The site posed a mixed chemical problem: acidic side chains on a helix lay beside a hydrophobic patch and the polar backbone of a neighbouring strand, so a binder had to cover nonpolar surface without leaving buried polar groups unpaired. The target was a DUF4440 domain-containing protein from Acetobacteraceae, and the binder was a nanobody.

Target sequence: MNKEELLNKLETEVVDLHVVLQAWFRGEGGNDPSVVTRHFDADFQMVGAAGRVLSCAVFAAALPGLYGSRPGLVMEIQNVEIRHVFNGGVVGFYREIQTQGEQRTERWSSVVLVDGEEGFVWKQLHETFCS

Starting nanobody: ELQLVESGGGLVQAGGSLTVSCAASGFELSNNNMGWSRQAPGKERELVAGIDSDGSTTYADTVKGRFTISRDNAKNTLYLQMNSLKPEDTAMYYCARYVQRLDGANYALYWGQGTQVTVSG

Modelled complex:
């Protein structure tokens, strides 16, 4: 897979997950959490922008309560980069802008994606507010 | 390193014409879905014109018949020819590269810095 194709694969996965998350937080579409959870490896872990550590199980258990919790949320992805390619996955980096009403936040995200049966799955995510 | 650099904006009188261009580097324009969007102060960004990798074009109703999107693959450059300009066309014009989602929808992932078009009446 050449550099442009690998970057496109990374961009597509990052965008797809965030469009799905945006719809979930807005309460749009069906309420089956598998549309979100199928993106994640069973050992997925994240550090949210506020510094909280969430396991895959904790994140998945929270999803039903998050459905519709942020009406009008817009999640915009920018500046997706490959930081490292390794056997079985990639380290990615991107910026995310969230707006809701008059509120706006930005965060940097570092991600470890690994090869799954149907494309990349998320293994680790670390987010930091841009301030 | 991916870059989109718009140019060719300026002041033009109503009824006039202007062409803006977008030089792309770090990727092939012809392999990607591209477009022009615009944003006036205090308004949401709106898609003006798009061109898919296969050459198919789309236009917002507000500009159809007046604006033409095109590309020069040899120069890796996207163009927007704007005719019959109106004061309401005044905006910052942004070139965008789209990523096609799994459901077939386009998502604007990369933007240039924009070029200002001001139409005085």
């Amino acid at each position: 897979m050449n550099k442009e194709e690998l970057l496109n694969k990374l961009e597509t996965e990052v965008v797809d997950l965030h469009v799905v998350l945006q719809a979930w937080f807005r309460g749009e579409g069906g309420n089956d959490p598998s549309v979100v959870t199928r993106h994640f490896d069973a050992d997925f872990q994240m550090v949210g922008a506020a510094g909280r550590v969430l396991s895959c199980a904790v994140f998945a258990a929270a999803l039903p309560g998050l459905y519709g919790s942020r009406p009008g949320l817009v999640m915009e992805i920018q500046n997706v980069e490959i930081r490292h390619v390794f056997n079985g996955g990639v380290v990615g980096f991107y910026r995310e802008i969230q707006t809701q009403g008059e509120q706006r936040t930005e965060r940097w995200s570092s991600v470890v994606l690994v090869d799954g049966e149907e494309g990349f799955v998320w293994k680790q995510l670390h987010e930091t507010f841009c301030s | 390193e991916l870059q989109l650099v718009e140019s060719g904006g300026g002041l033009v009188q109503a009824g006039g014409s202007l062409t803006v261009s977008c030089a792309a580097s770090g990727f092939e324009l012809s392999n990607n879905n591209m477009g022009w969007s615009r944003q006036a102060p205090g308004k949401e960004r709106e898609l003006v014109a798009g061109i898919d990798s296969d050459g198919s074009t789309t236009y917002a109703d507000t500009v159809k018949g007046r604006f033409t999107i095109s590309r020069d693959n040899a120069k890796n450059t996207l163009y927007l020819q704007m005719n019959s300009l109106k004061p309401e066309d005044t905006a910052m014009y942004y070139c965008a590269r789209y990523v096609q989602r799994l459901d077939g929808a386009n998502y604007a992932l990369y933007w240039g810095q924009g070029t200002q078009v001001t139409v005085s009446g």

Every structure and binding outcome described here came from computation rather than experiment. Residues were numbered sequentially along each chain, without an antibody scheme.

In the starting design, CDR3 residues R97 and R101 formed salt bridges with target E11 and D16, respectively, while the binder's Y107 and L109 together covered target V15, V19, I77 and V80. In CDR1, N32 hydrogen-bonded to target E4. Each variant was built on the running best and compared with it.

The first variant, E28N with R101Y, scored below the start. Binder E28 had only grazed target E4, whereas R101 had lain against target V15 and V19 while pairing with D16. No reliable pose emerged. Tyrosine cannot supply that salt bridge, a plausible cost, although the two replacements were not separated.

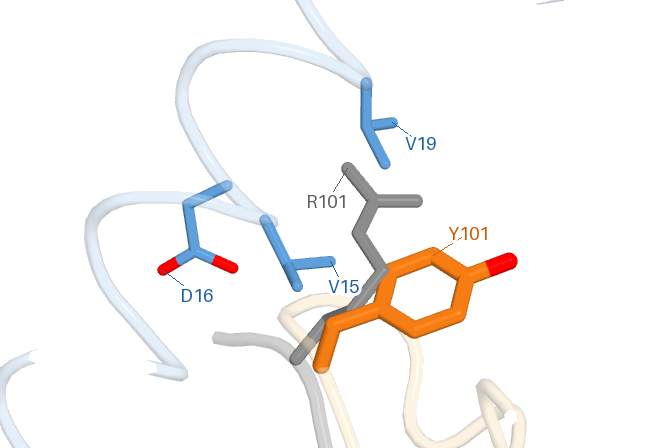
R101Y near target V15, D16 and V19, with the old side chain gray, the new one orange and target residues blue. Only one of the repeated predictions is pictured each time, with dashes for its possible hydrogen bonds; the text goes by what most predictions agree on, which may be fewer bonds.

With V99S and L109T, predicted binding was reduced. Both original side chains had rested on target E11, and L109 also on target I77 and V80. The variant could not be placed with confidence, perhaps because smaller, polar residues covered this surface poorly.

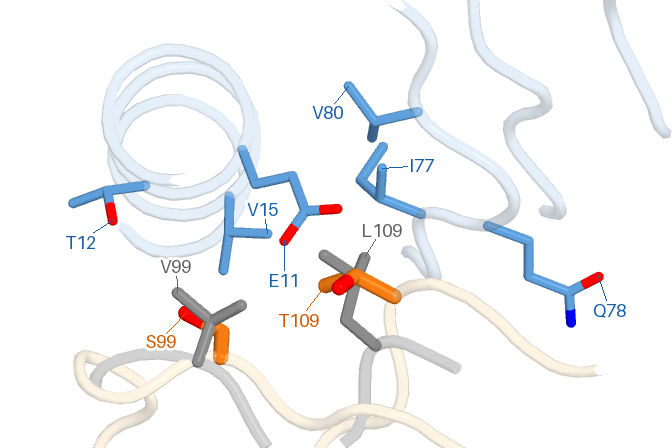
V99S and L109T with target E11, T12, V15, I77, Q78 and V80.

The pairing of Y107R and L109R was inferior by the score. The original residues had covered the hydrophobic patch, with Y107 also hydrogen-bonding to the backbone of target I77. The new pose was uncertain, but two positive charges would probably be costly to bury there.

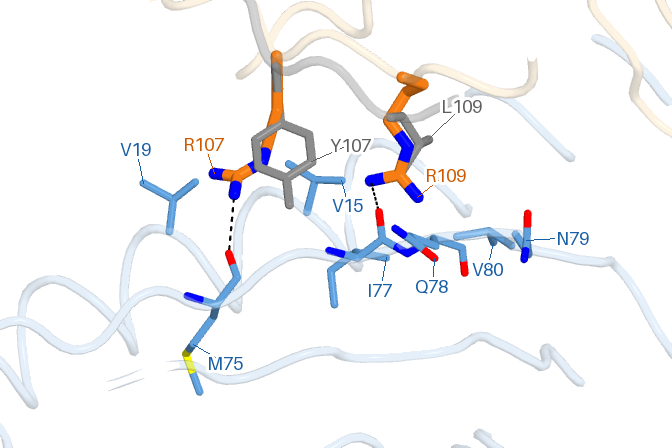
Y107R and L109R with target residues including V15, V19, I77 and V80.

R97Y alone was less likely to bind, by the model. It removed the salt bridge to target E11 and gave no dependable pose, suggesting that a neutral ring could not stand in for arginine's charge and reach.

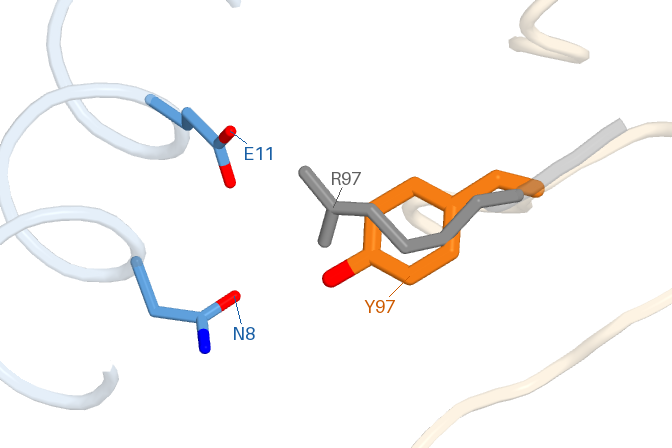
R97Y laid onto the earlier design's pose, beside target N8 and E11.

E28T, in CDR1, scored above the start and became the running best. Where glutamate had scarcely met target E4, threonine hydrogen-bonded to it through both backbone and side chain. Exchanging a like charge for a small hydrogen-bond donor probably outweighed the loss of packing between binder Y107 and target I77.

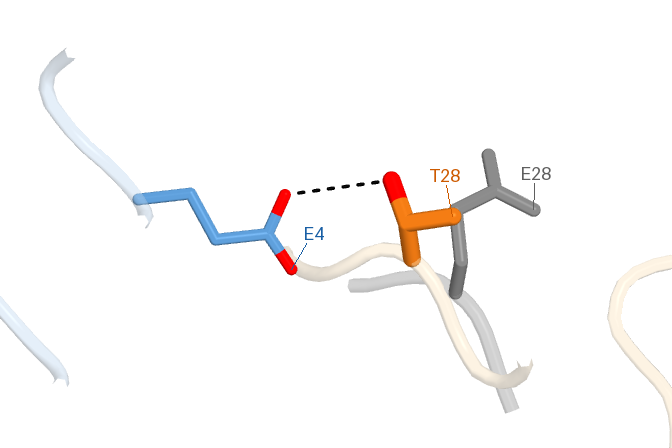
E28T beside target E4.

Next door, F27L was predicted to be very harmful. Binder F27 had only brushed target E4, so its contacts did not explain the drop or the lack of a settled pose. The ring may instead have supported the shape of CDR1.

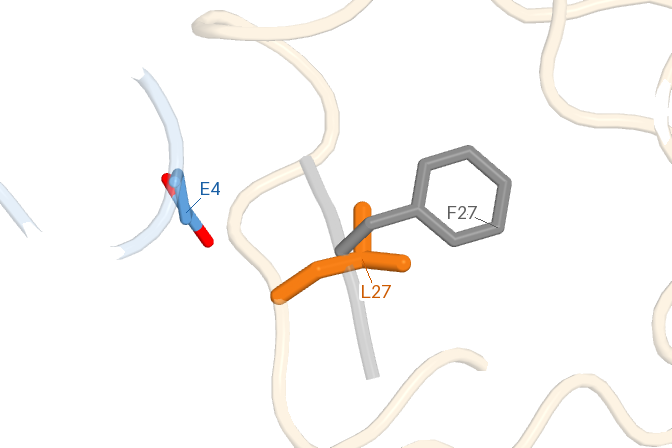
F27L beside target E4.

Y98L with Q100K scored far below the running best. Binder Y98 had made no consistent target contact, and Q100 had only skimmed target T12. The variant had no trustworthy pose, and these sparse contacts offered no explanation.

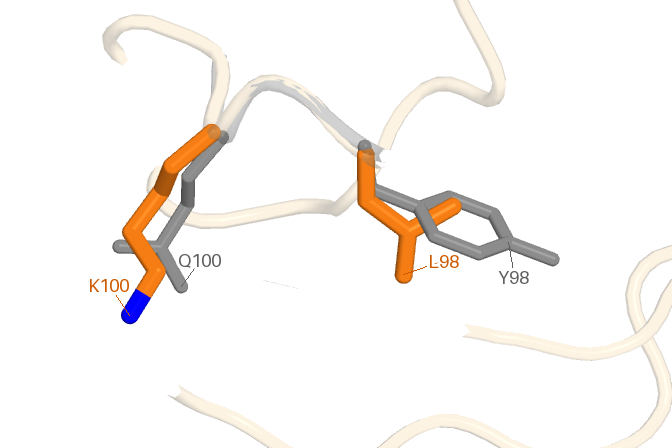
Y98L and Q100K, with no target residue close enough to be drawn.

For Q100K alone, predicted binding was reduced. Lysine stayed at the fringe of target T12, as glutamine had, but hydrogen bonds were lost from binder T28 to target E4 and from binder Y110 to target E11, suggesting an indirect effect. The penalty was smaller than for the pair, though that did not establish how Y98L would behave alone.

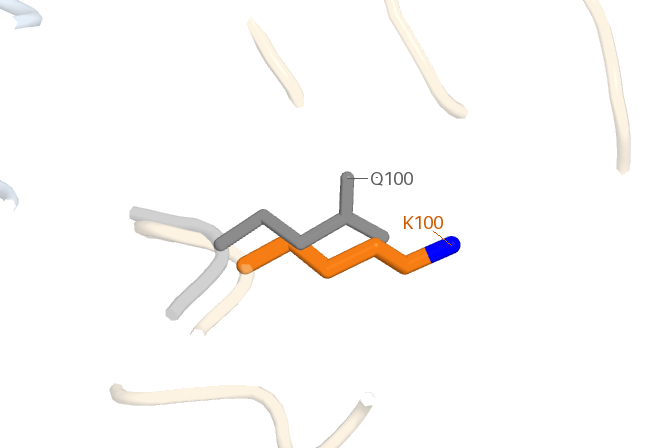
Q100K, with no target residue near enough to be shown.

The variant carrying F27W and T28H was much less likely to bind, by the model. It enlarged a ring that had hardly touched target E4 and removed the threonine hydrogen-bonded to that residue. No pose was well defined; either bulkier side chain might have disturbed CDR1.

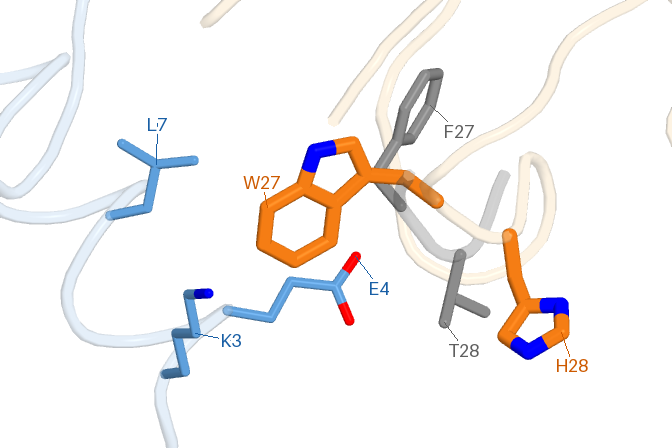
F27W and T28H with target K3, E4 and L7.

N31K with N32A was far inferior by the score. Binder N31 had made marginal contact with target E4, and N32 had hydrogen-bonded to it. Alanine lacks the amide for such a bond, but with two replacements and an unresolved pose, the cause remained open.

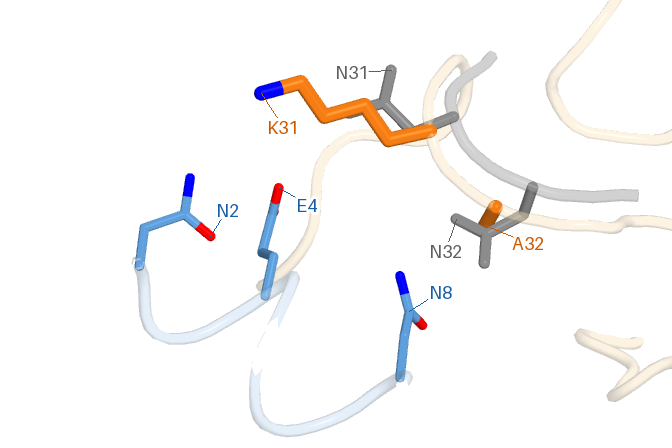
N31K and N32A with target N2, E4 and N8.

L109K greatly reduced predicted binding. Leucine had fitted against target E11, I77 and V80, and the lysine variant found no convincing pose. Despite the nearby acid, this position appeared to need nonpolar packing more than a complementary charge.

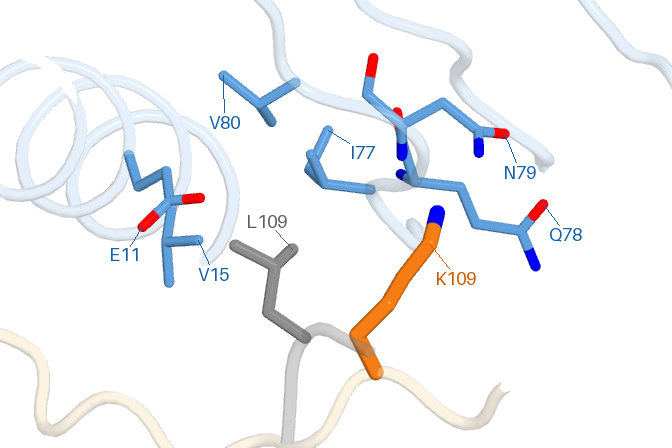
L109K laid onto the earlier design's pose, with target residues including E11, V15, I77 and V80.

F27N scored far below the running best. Its placement was uncertain, and phenylalanine's slight contact with target E4 again could not account for the loss. That both leucine and asparagine fared poorly was consistent with a structural role for the ring.

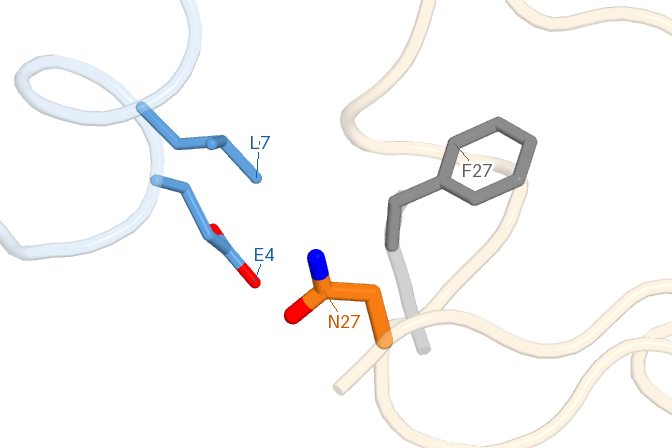
F27N with target E4 and L7.

Together, R101N and L109G were predicted to be harmful. Without the salt bridge to target D16 and the packing of both original side chains on the hydrophobic patch, the nanobody adopted a different pose. Binder N101 lay against target F25 and made a backbone hydrogen bond to target R52, while binder G109 only grazed target S69, R70, P71 and Q100. The original pair had probably helped to fix the binder's location.

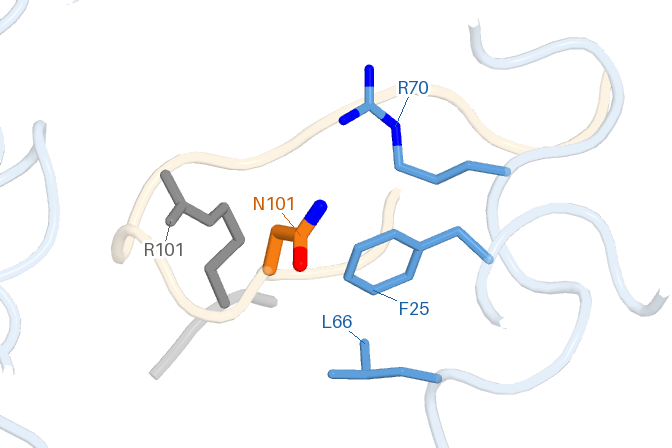
R101N with the old binder laid onto the new pose, near target F25, L66 and R70.

R101V with Y107M made binding much less likely, by the model. Both original residues had covered target V15 and V19. The replacements were hydrophobic but could supply neither the salt bridge to target D16 nor a hydroxyl for the backbone of target I77. No clear pose formed, suggesting that nonpolar character alone was insufficient.

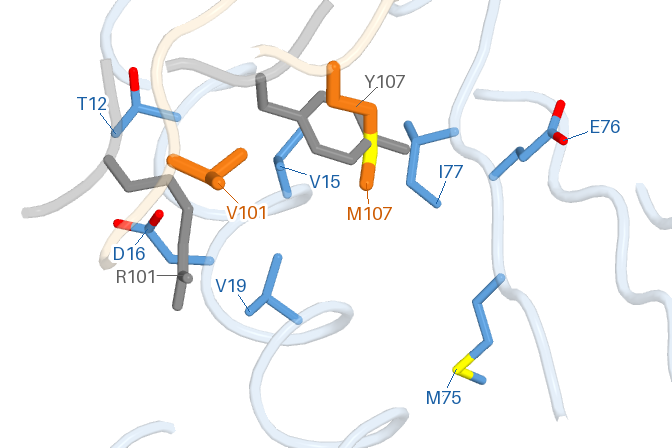
R101V and Y107M with target residues including V15, D16, V19 and I77.

Y98L with L102D scored far above the running best and replaced it. Binder position 98 had no consistent target contact before or after, while D102 gave up leucine's packing on target T12 and D16. Elsewhere, framework R45 gained packing and a salt bridge with target E76, which binder Y110 also came to rest against. Binder R101 lost its packing on target V15, and binder Y107 and Y110 lost hydrogen bonds to the target's I77 backbone and E11, respectively. Repulsion between D102 and target D16 may have shifted the loop, but neither replacement was tested alone, so neither could be credited.

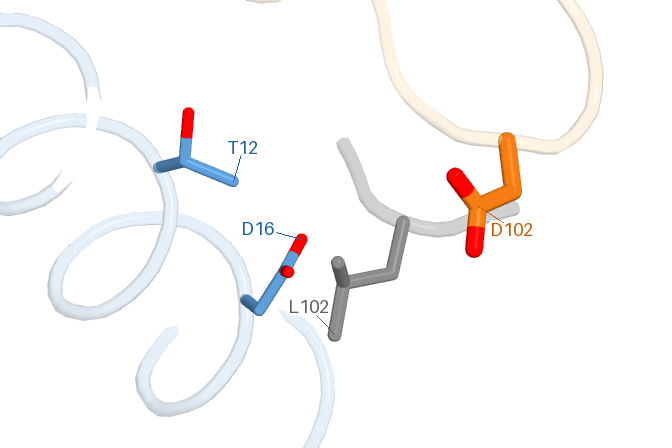
L102D with target T12 and D16.

This variant, carrying E28T, Y98L and L102D, was the best overall, scoring far above the start with a confidently predicted interface.

Final nanobody: ELQLVESGGGLVQAGGSLTVSCAASGFTLSNNNMGWSRQAPGKERELVAGIDSDGSTTYADTVKGRFTISRDNAKNTLYLQMNSLKPEDTAMYYCARLVQRDDGANYALYWGQGTQVTVSG

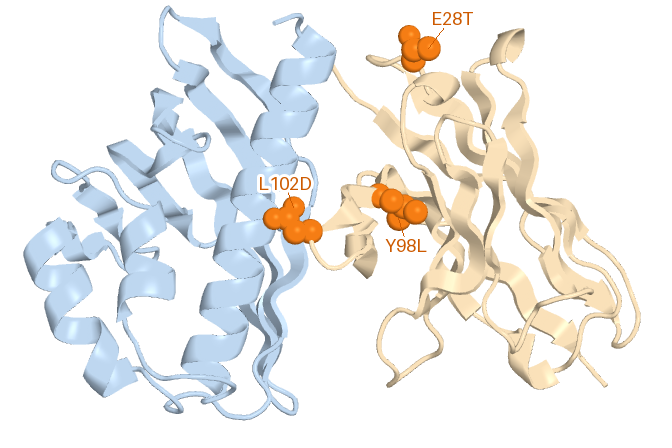
The final complex, with the target pale blue, the binder pale orange and side chains that differ from the start as orange spheres.

The predictions favored a binder that paired the target's acids while covering the hydrophobic patch beside them. Arginines at binder positions 97, 101 and 45 met target E11, D16 and E76, respectively, and a small hydrogen-bond donor at 28 suited target E4. Nonpolar V99 and L109, with aromatic Y107, covered target V15, V19, I77 and V80. Binder Y107, Y110 and W111 also hydrogen-bonded to the target backbone at M75, N79 and V80, respectively. The predictions further favored keeping the binder's F27, Q100 and the N31 and N32 pair, and taking L98 and D102 together. They disfavored an acid facing target E4, removal of the CDR3 arginines, and variants with a charged or smaller residue at binder position 109.